User: How can a helical binder cover a patch of hydrophobic side chains while also satisfying the acidic groups and exposed backbone around it? That is the problem at this site on a predicted rhodanese-like protein (thiosulfate sulfurtransferase family) from Methanocella.

The target is: MQELQVRRMSIEELKKRMKLEKPFILADARDIDSYDSSHIPGAIPIPVDEVDQLAEGYDRDMDIITYCSSYECTASTAAAKAFLKKGFRNVWDYKGGLQEWQEQGNPLESNK

The starting minibinder, 82 residues long, is: NRELFRLLRKLMKAAPKELKKGASYEVFKELLEEIEENLESEKLKEMLKELERDIKEGKGINKIMMKIVEIYREADRINNEQ

Predicted starting complex, target first:
Amino acid sequence: MQELQVRRMSIEELKKRMKLEKPFILADARDIDSYDSSHIPGAIPIPVDEVDQLAEGYDRDMDIITYCSSYECTASTAAAKAFLKKGFRNVWDYKGGLQEWQEQGNPLESNK
Amino acid sequence: NRELFRLLRKLMKAAPKELKKGASYEVFKELLEEIEENLESEKLKEMLKELERDIKEGKGINKIMMKIVEIYREADRINNEQ
Repeated sequence: MQELQVRRMSIEELKKRMKLEKPFILADARDIDSYDSSHIPGAIPIPVDEVDQLAEGYDRDMDIITYCSSYECTASTAAAKAFLKKGFRNVWDYKGGLQEWQEQGNPLESNK
Repeated sequence: NRELFRLLRKLMKAAPKELKKGASYEVFKELLEEIEENLESEKLKEMLKELERDIKEGKGINKIMMKIVEIYREADRINNEQ
């Protein structure tokens, strides 16, 4: 437990990753209603309390990037730790979250 | 299409557990039919048929799950397209 360290990813690194062809999971760790209202393009909803269930079928070498609302939101770090506990080897926490993404003028998607 | 996304989320949540137990296509049949009924895009219909085939052929759980994610992302992209 105390040995779990979560690597961070900057907004610039996330944007670079989104341009690569290698598949990855962009996990929105907020609740589903928040996801439906607005989310980073390409994100799929993986609320922190559903990580164990939803991640069961993914390759442990899959790149996982988690985010939530803002730097103050802890859900993205918690989700990243849950992925690490399931044996995922490539996990990053995008701590800037939706707030930073929006503040820099980047586009959003919604399911509404 | 809120119903489409509800059904796709239902599939994403059920598939890992069922596939790990060795569930056959029959377990997924009704859900896949409901999803198909909510698809308007020919591309999404083709992707769903590919998913159905992968399940019937017993492809690995990792491949099936990523196909489901791809369908979700494409549905989301279409929903946000004008």

Reply: Burying nonpolar surface generally helps, but polar groups that lose their water need new partners. In the starting model, binder helix 4 lies across target I25, I44 and Y58, while helix 1 runs past target E50, L54 and E56. Every structure and outcome here is a computed view of the interface, not a laboratory measurement. Each design is compared with the template, meaning the best design so far.

User: Can you tell me whether R73H improves or worsens binding to the target?

Reply: It worsens predicted binding. Binder R73, on helix 4, hydrogen bonds to the backbone of target F24 and G42. Histidine keeps the G42 bond and rests against target G42 and I44, but seems too short to reach F24.

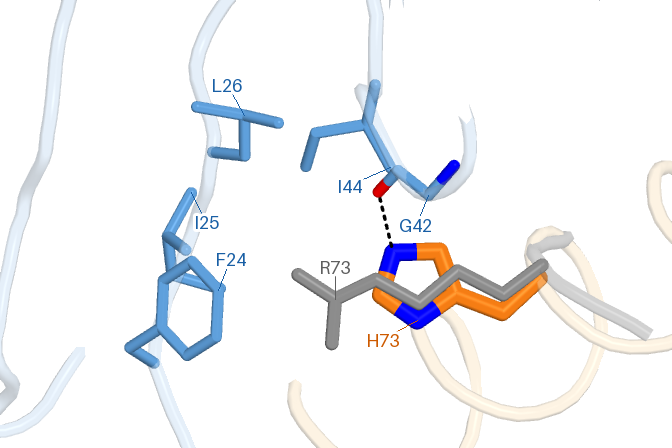
R73H near target F24, G42 and I44, with the old side chain gray, the new one orange and target residues blue. Throughout, dashed lines are the polar contacts of just the one model drawn; the discussion ignores those that don't recur across predictions.

User: So if I introduce R73Y, does binding go down?

Reply: Yes, it is predicted to drop sharply. Tyrosine touches target G42 but forms neither backbone hydrogen bond, and binder M66 loses contact with target Y58. Ring packing appears to be a poor substitute for arginine's polar tip.

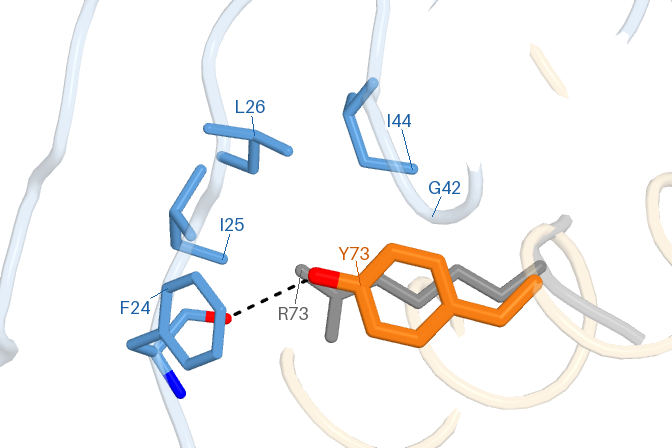
R73Y beside target F24, G42 and I44.

User: Predict the direction in which D76Y shifts affinity for the target.

Reply: Downward; predicted affinity falls a long way. Binder D76, on helix 4, hydrogen bonds to target H39. With tyrosine the binder shifts, and the ring lies against target E21, K22 and P23 while helix 1 loses contacts. The original spot may not accommodate that bulk.

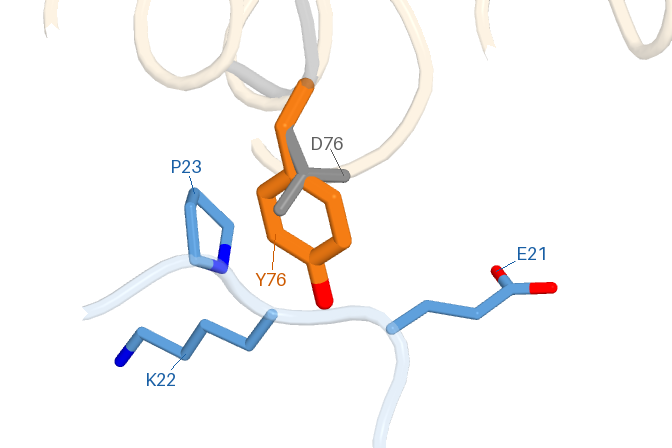
D76Y with target E21, K22 and P23, the old binder overlaid on the new pose.

User: Does M66Q improve or worsen binding?

Reply: It greatly worsens predicted binding. Binder M66, on helix 4, nestles among target I25, Y58 and M62. With glutamine the binder cannot be placed reliably, so its contacts are unknown. A polar amide is plausibly costly in such greasy surroundings.

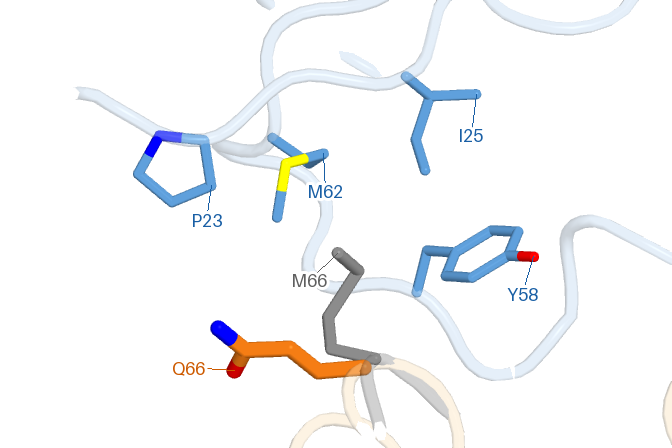
M66Q overlaid on the earlier design's pose, near target I25, Y58 and M62.

User: If I introduce P16F, does binding go down?

Reply: Yes, steeply in the prediction. Binder P16, on helix 1, sits against target E56, whereas phenylalanine meets target L54. Binder M12, K13 and K20 all lose contacts, suggesting that the large ring disturbs the seating of this helix.

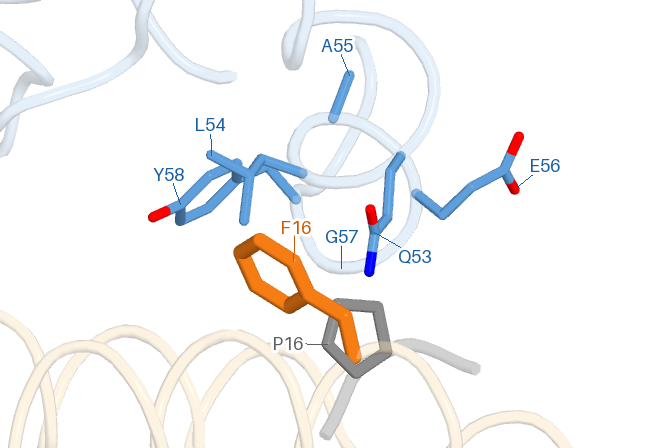
P16F alongside target Q53, L54 and E56.

User: Which way does N62R shift affinity?

Reply: Downward; affinity is expected to drop. Binder N62, on helix 4, hydrogen bonds to the backbone of target D59. Arginine lies against target Y58 and D59 without that bond and brings its positive charge near target R60, so repulsion may be the cost.

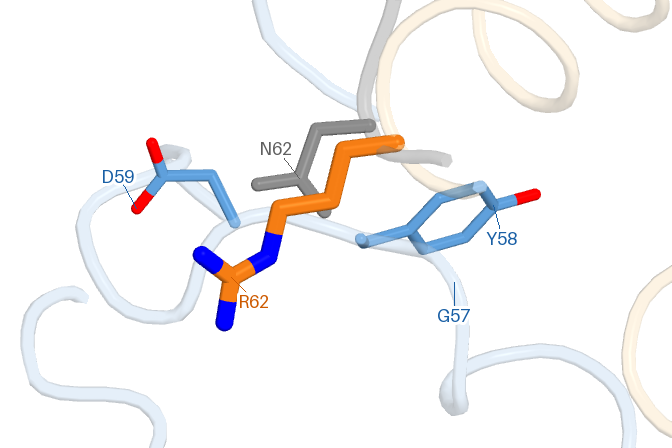
N62R next to target G57, Y58 and D59.

User: Can you tell me whether K20N improves or worsens binding?

Reply: Neither; the prediction looks neutral, and the template stays. Binder K20, on helix 1, forms a salt bridge with target E56, which asparagine only grazes. The bridge may be worth little, or a new hydrogen bond from binder N62 to the backbone of target G57 may compensate.

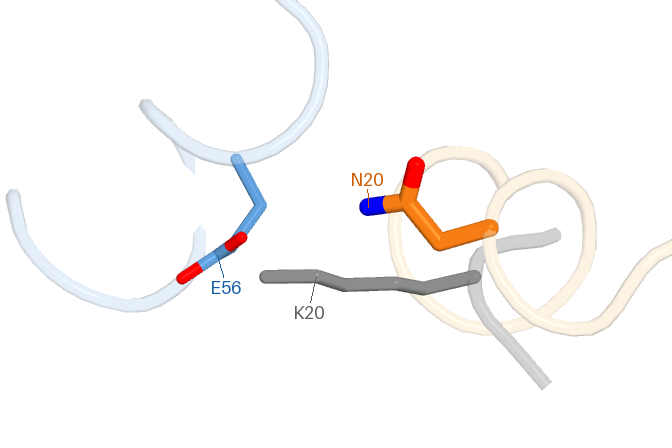
K20N with target E56.

User: So with R73F, does binding go down?

Reply: Yes, predicted binding falls heavily. Phenylalanine cannot donate arginine's hydrogen bonds to the backbone of target F24 and G42, and it finds no lasting contact of its own. Binder M12 and K20 also lose packing.

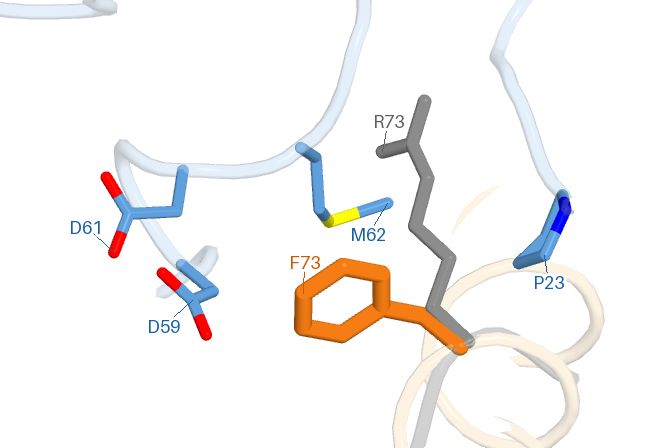
R73F with target P23, D59, D61 and M62, the old binder overlaid on the new pose.

User: Predict the direction in which D76K shifts affinity.

Reply: Downward, with a large predicted loss. Binder D76 sits near the like charge of target E109, so a positive residue might seem attractive. Yet the lysine design has no dependable placement, leaving no contacts to explain the result. Its long side chain may be unable to preserve the bond to target H39.

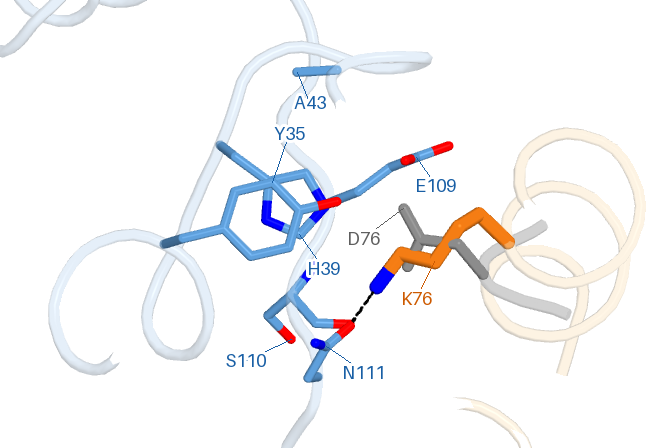
D76K near target Y35, H39 and E109.

User: Does M12F improve or worsen binding?

Reply: It worsens modelled binding. Binder M12, on helix 1, touches target I44. With phenylalanine the binder moves, the ring meets target P23, and binder R9, K13 and K20 lose contacts. A rigid ring probably fits less readily than flexible methionine.

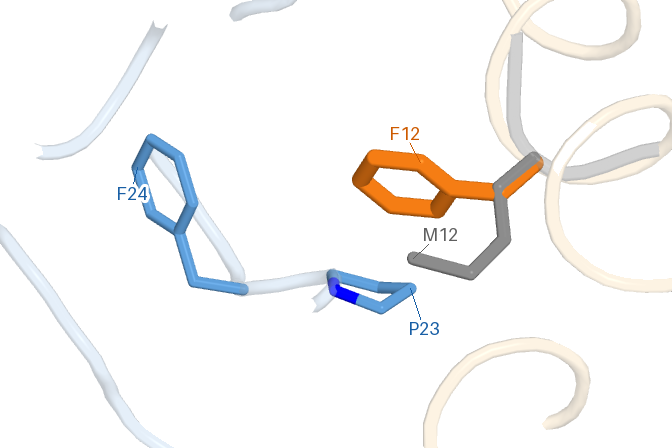
M12F with target P23 and F24, the old binder overlaid on the new pose.

User: If I introduce K13L, does binding go down?

Reply: No, predicted binding goes up, and this design becomes the template. Binder K13, on helix 1, forms a salt bridge with target E50 and touches target L54. Leucine packs against both and keeps the backbone hydrogen bond to target Q53. Binder R2 and P16 also gain contacts with target K112 and G57, respectively. Nonpolar packing may be worth more here than a charge pair that competes with water.

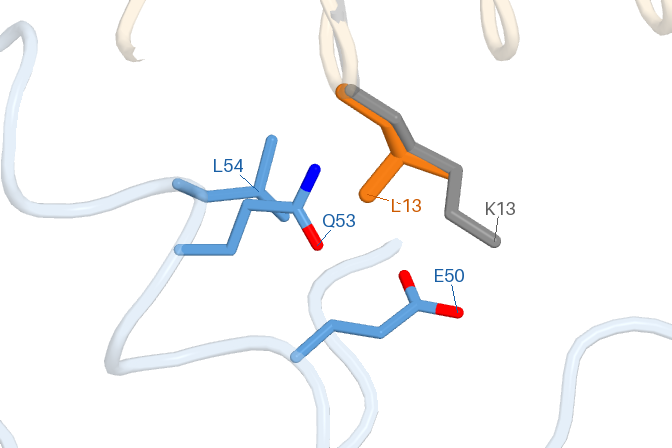
K13L among target E50, Q53 and L54.

User: Which way does F5M shift affinity?

Reply: Neither direction; predicted affinity is about the same, so the template keeps F5. Either side chain on helix 1 leans on target N111, which suggests that this contact does not need a ring.

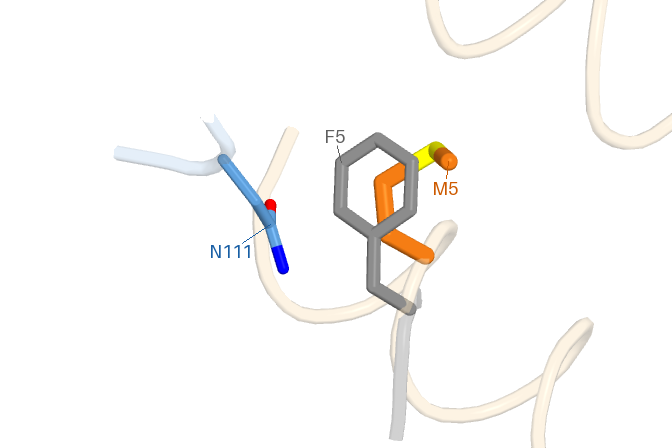
F5M beside target N111.

User: Can you tell me whether D76N improves or worsens binding?

Reply: It improves predicted binding and joins K13L in the template. Asparagine is close to aspartate in size and keeps the hydrogen bond to target H39, but places no negative charge beside target E109. It probably relieves repulsion while preserving a fit that lysine and tyrosine cannot.

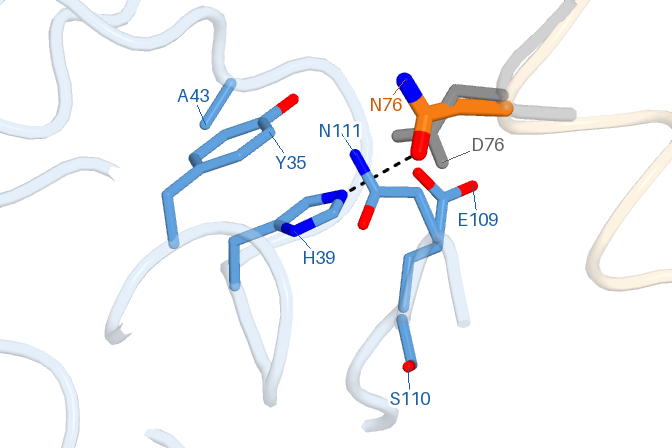
D76N near target Y35, H39 and E109.

User: So if I introduce Y72M, does binding go down?

Reply: Yes, it is predicted to drop. Binder Y72, on helix 4, rests on target Y35 and P45, while methionine contacts target I44 instead. A flat aromatic face likely suits those rings better than a thin chain does.

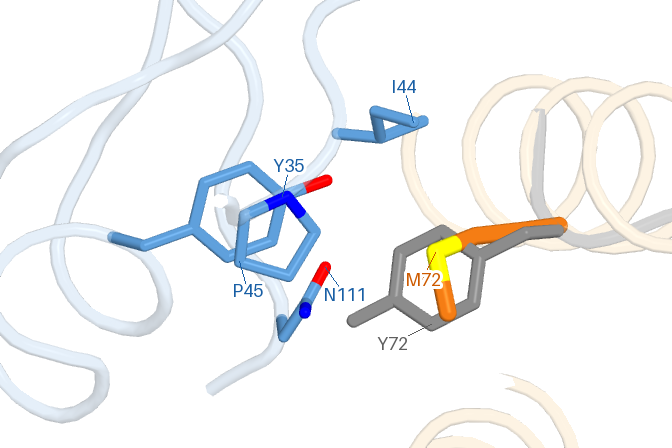
Y72M with target Y35, I44 and P45.

User: Predict the direction in which N62Y shifts affinity.

Reply: Neither direction; computed affinity holds about steady, and the template keeps N62. Tyrosine gives up the hydrogen bond to the backbone of target D59 but lies along target G57, Y58 and D59. The bond therefore seems replaceable, which supports charge as arginine's problem here.

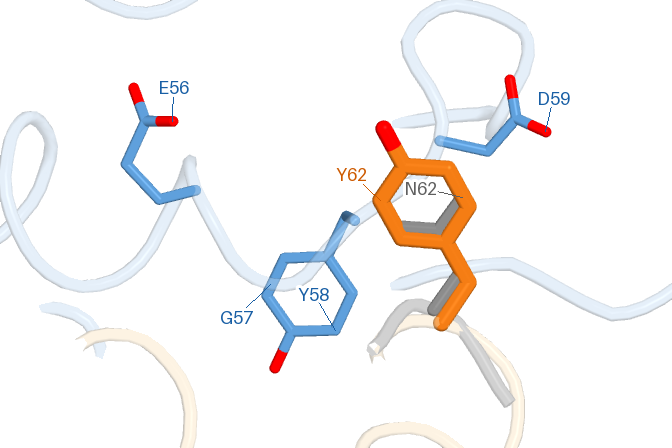
N62Y next to target G57, Y58 and D59.

User: Does M12W improve or worsen binding?

Reply: It makes predicted binding much worse. In this template, binder M12 only brushes target I44 and L54. Tryptophan presses against target I44, I46, L54 and Y58, but binder L13 loses target L54, and binder P16 moves from target E56 to Q53 and L54. The added bulk may displace its neighbours from better positions.

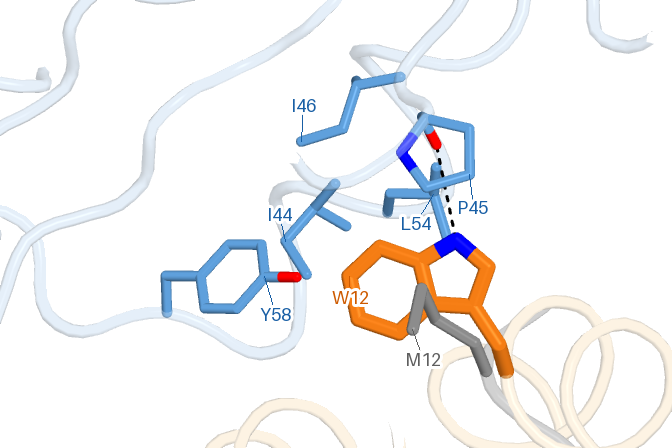
M12W among target I44, I46, L54 and Y58.

User: With R73N, does binding go down?

Reply: Yes, the predicted drop is large. Asparagine still touches target G42 but loses arginine's bonds to the backbone of target F24 and G42, and binder N76 loses its bond to target H39. Polarity without reach appears insufficient.

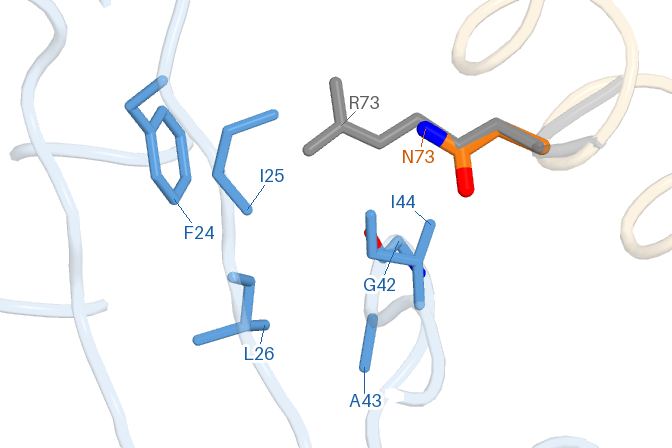
R73N beside target F24, G42 and A43.

User: Which way does R73G shift affinity?

Reply: Downward; affinity is expected to fall sharply. Glycine has no side chain to reach target F24 and G42 and makes no stable contact, while binder N62 loses its packing against target Y58. Glycine may also destabilize helix 4.

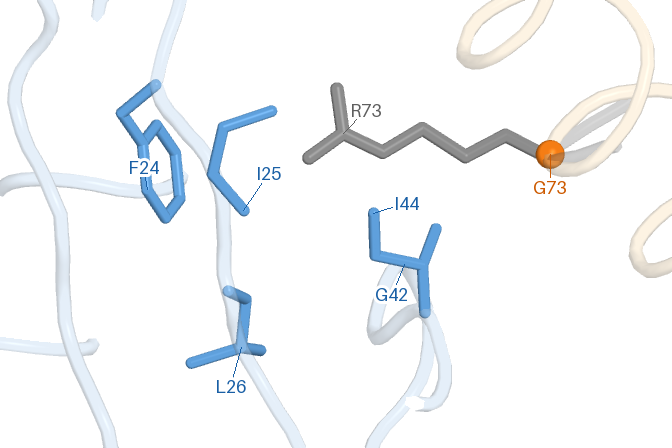
R73G near target F24, G42 and I44.

User: Can you tell me whether M65R improves or worsens binding?

Reply: It severely worsens predicted binding. Binder M65, on helix 4, covers target G57 and Y58. Arginine still touches Y58 and hydrogen bonds to it and to the backbone of target L54, but binder L13 loses contact with target E50. The new bonds probably do not repay the cost of partly burying a charge.

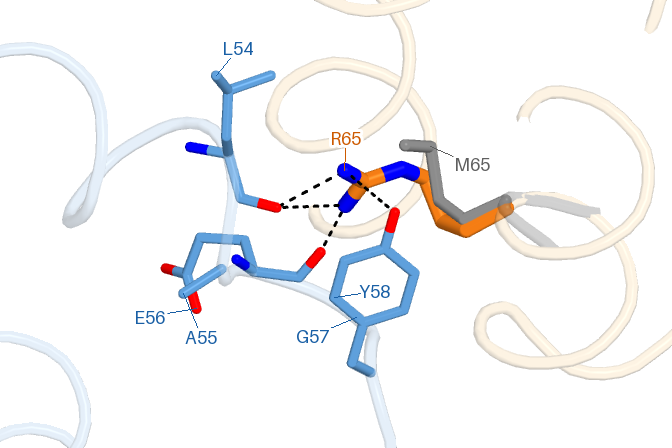
M65R alongside target L54, G57 and Y58.

User: Which design comes out best overall?

Reply: The one carrying K13L/D76N, which has a confidently modelled interface and is predicted to bind far better than the start.

Its sequence is: NRELFRLLRKLMLAAPKELKKGASYEVFKELLEEIEENLESEKLKEMLKELERDIKEGKGINKIMMKIVEIYREANRINNEQ

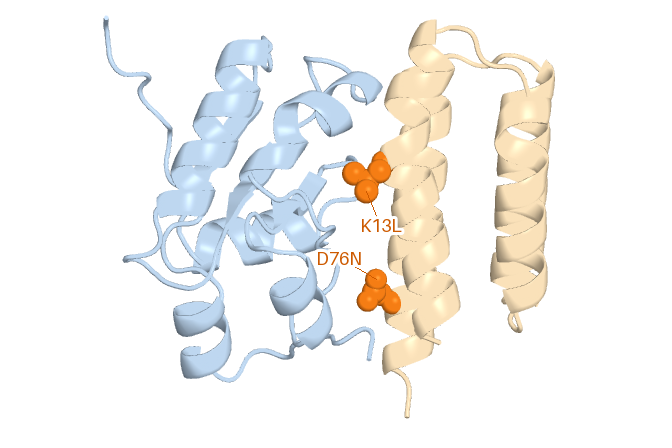
The whole final complex, with the target pale blue, the binder pale orange and the K13L/D76N side chains as orange spheres.

User: What does this target want from a binder?

Reply: The predictions favor a nonpolar face on helix 4, with binder M65, M66 and V69 covering the patch around target I25, I44 and Y58, and an aromatic Y72 against target Y35 and P45. Beside that face, they favor arginine at binder position 73 to reach the backbone of target F24 and G42, and a small neutral amide at 76 to bond with target H39. On helix 1, they prefer leucine to lysine at 13, against target E50 and L54. Binder positions 5, 20 and 62 look more tolerant, accepting methionine, asparagine and tyrosine, respectively.

The predictions disfavor large rings at binder positions 12, 16 and 76, positive charge at 62, 65 and 76, a polar amide at 66, and every replacement tried for R73. Extra contacts alone do not raise predicted affinity, so the side chains to prefer are those that suit the local chemistry and leave their neighbours seated.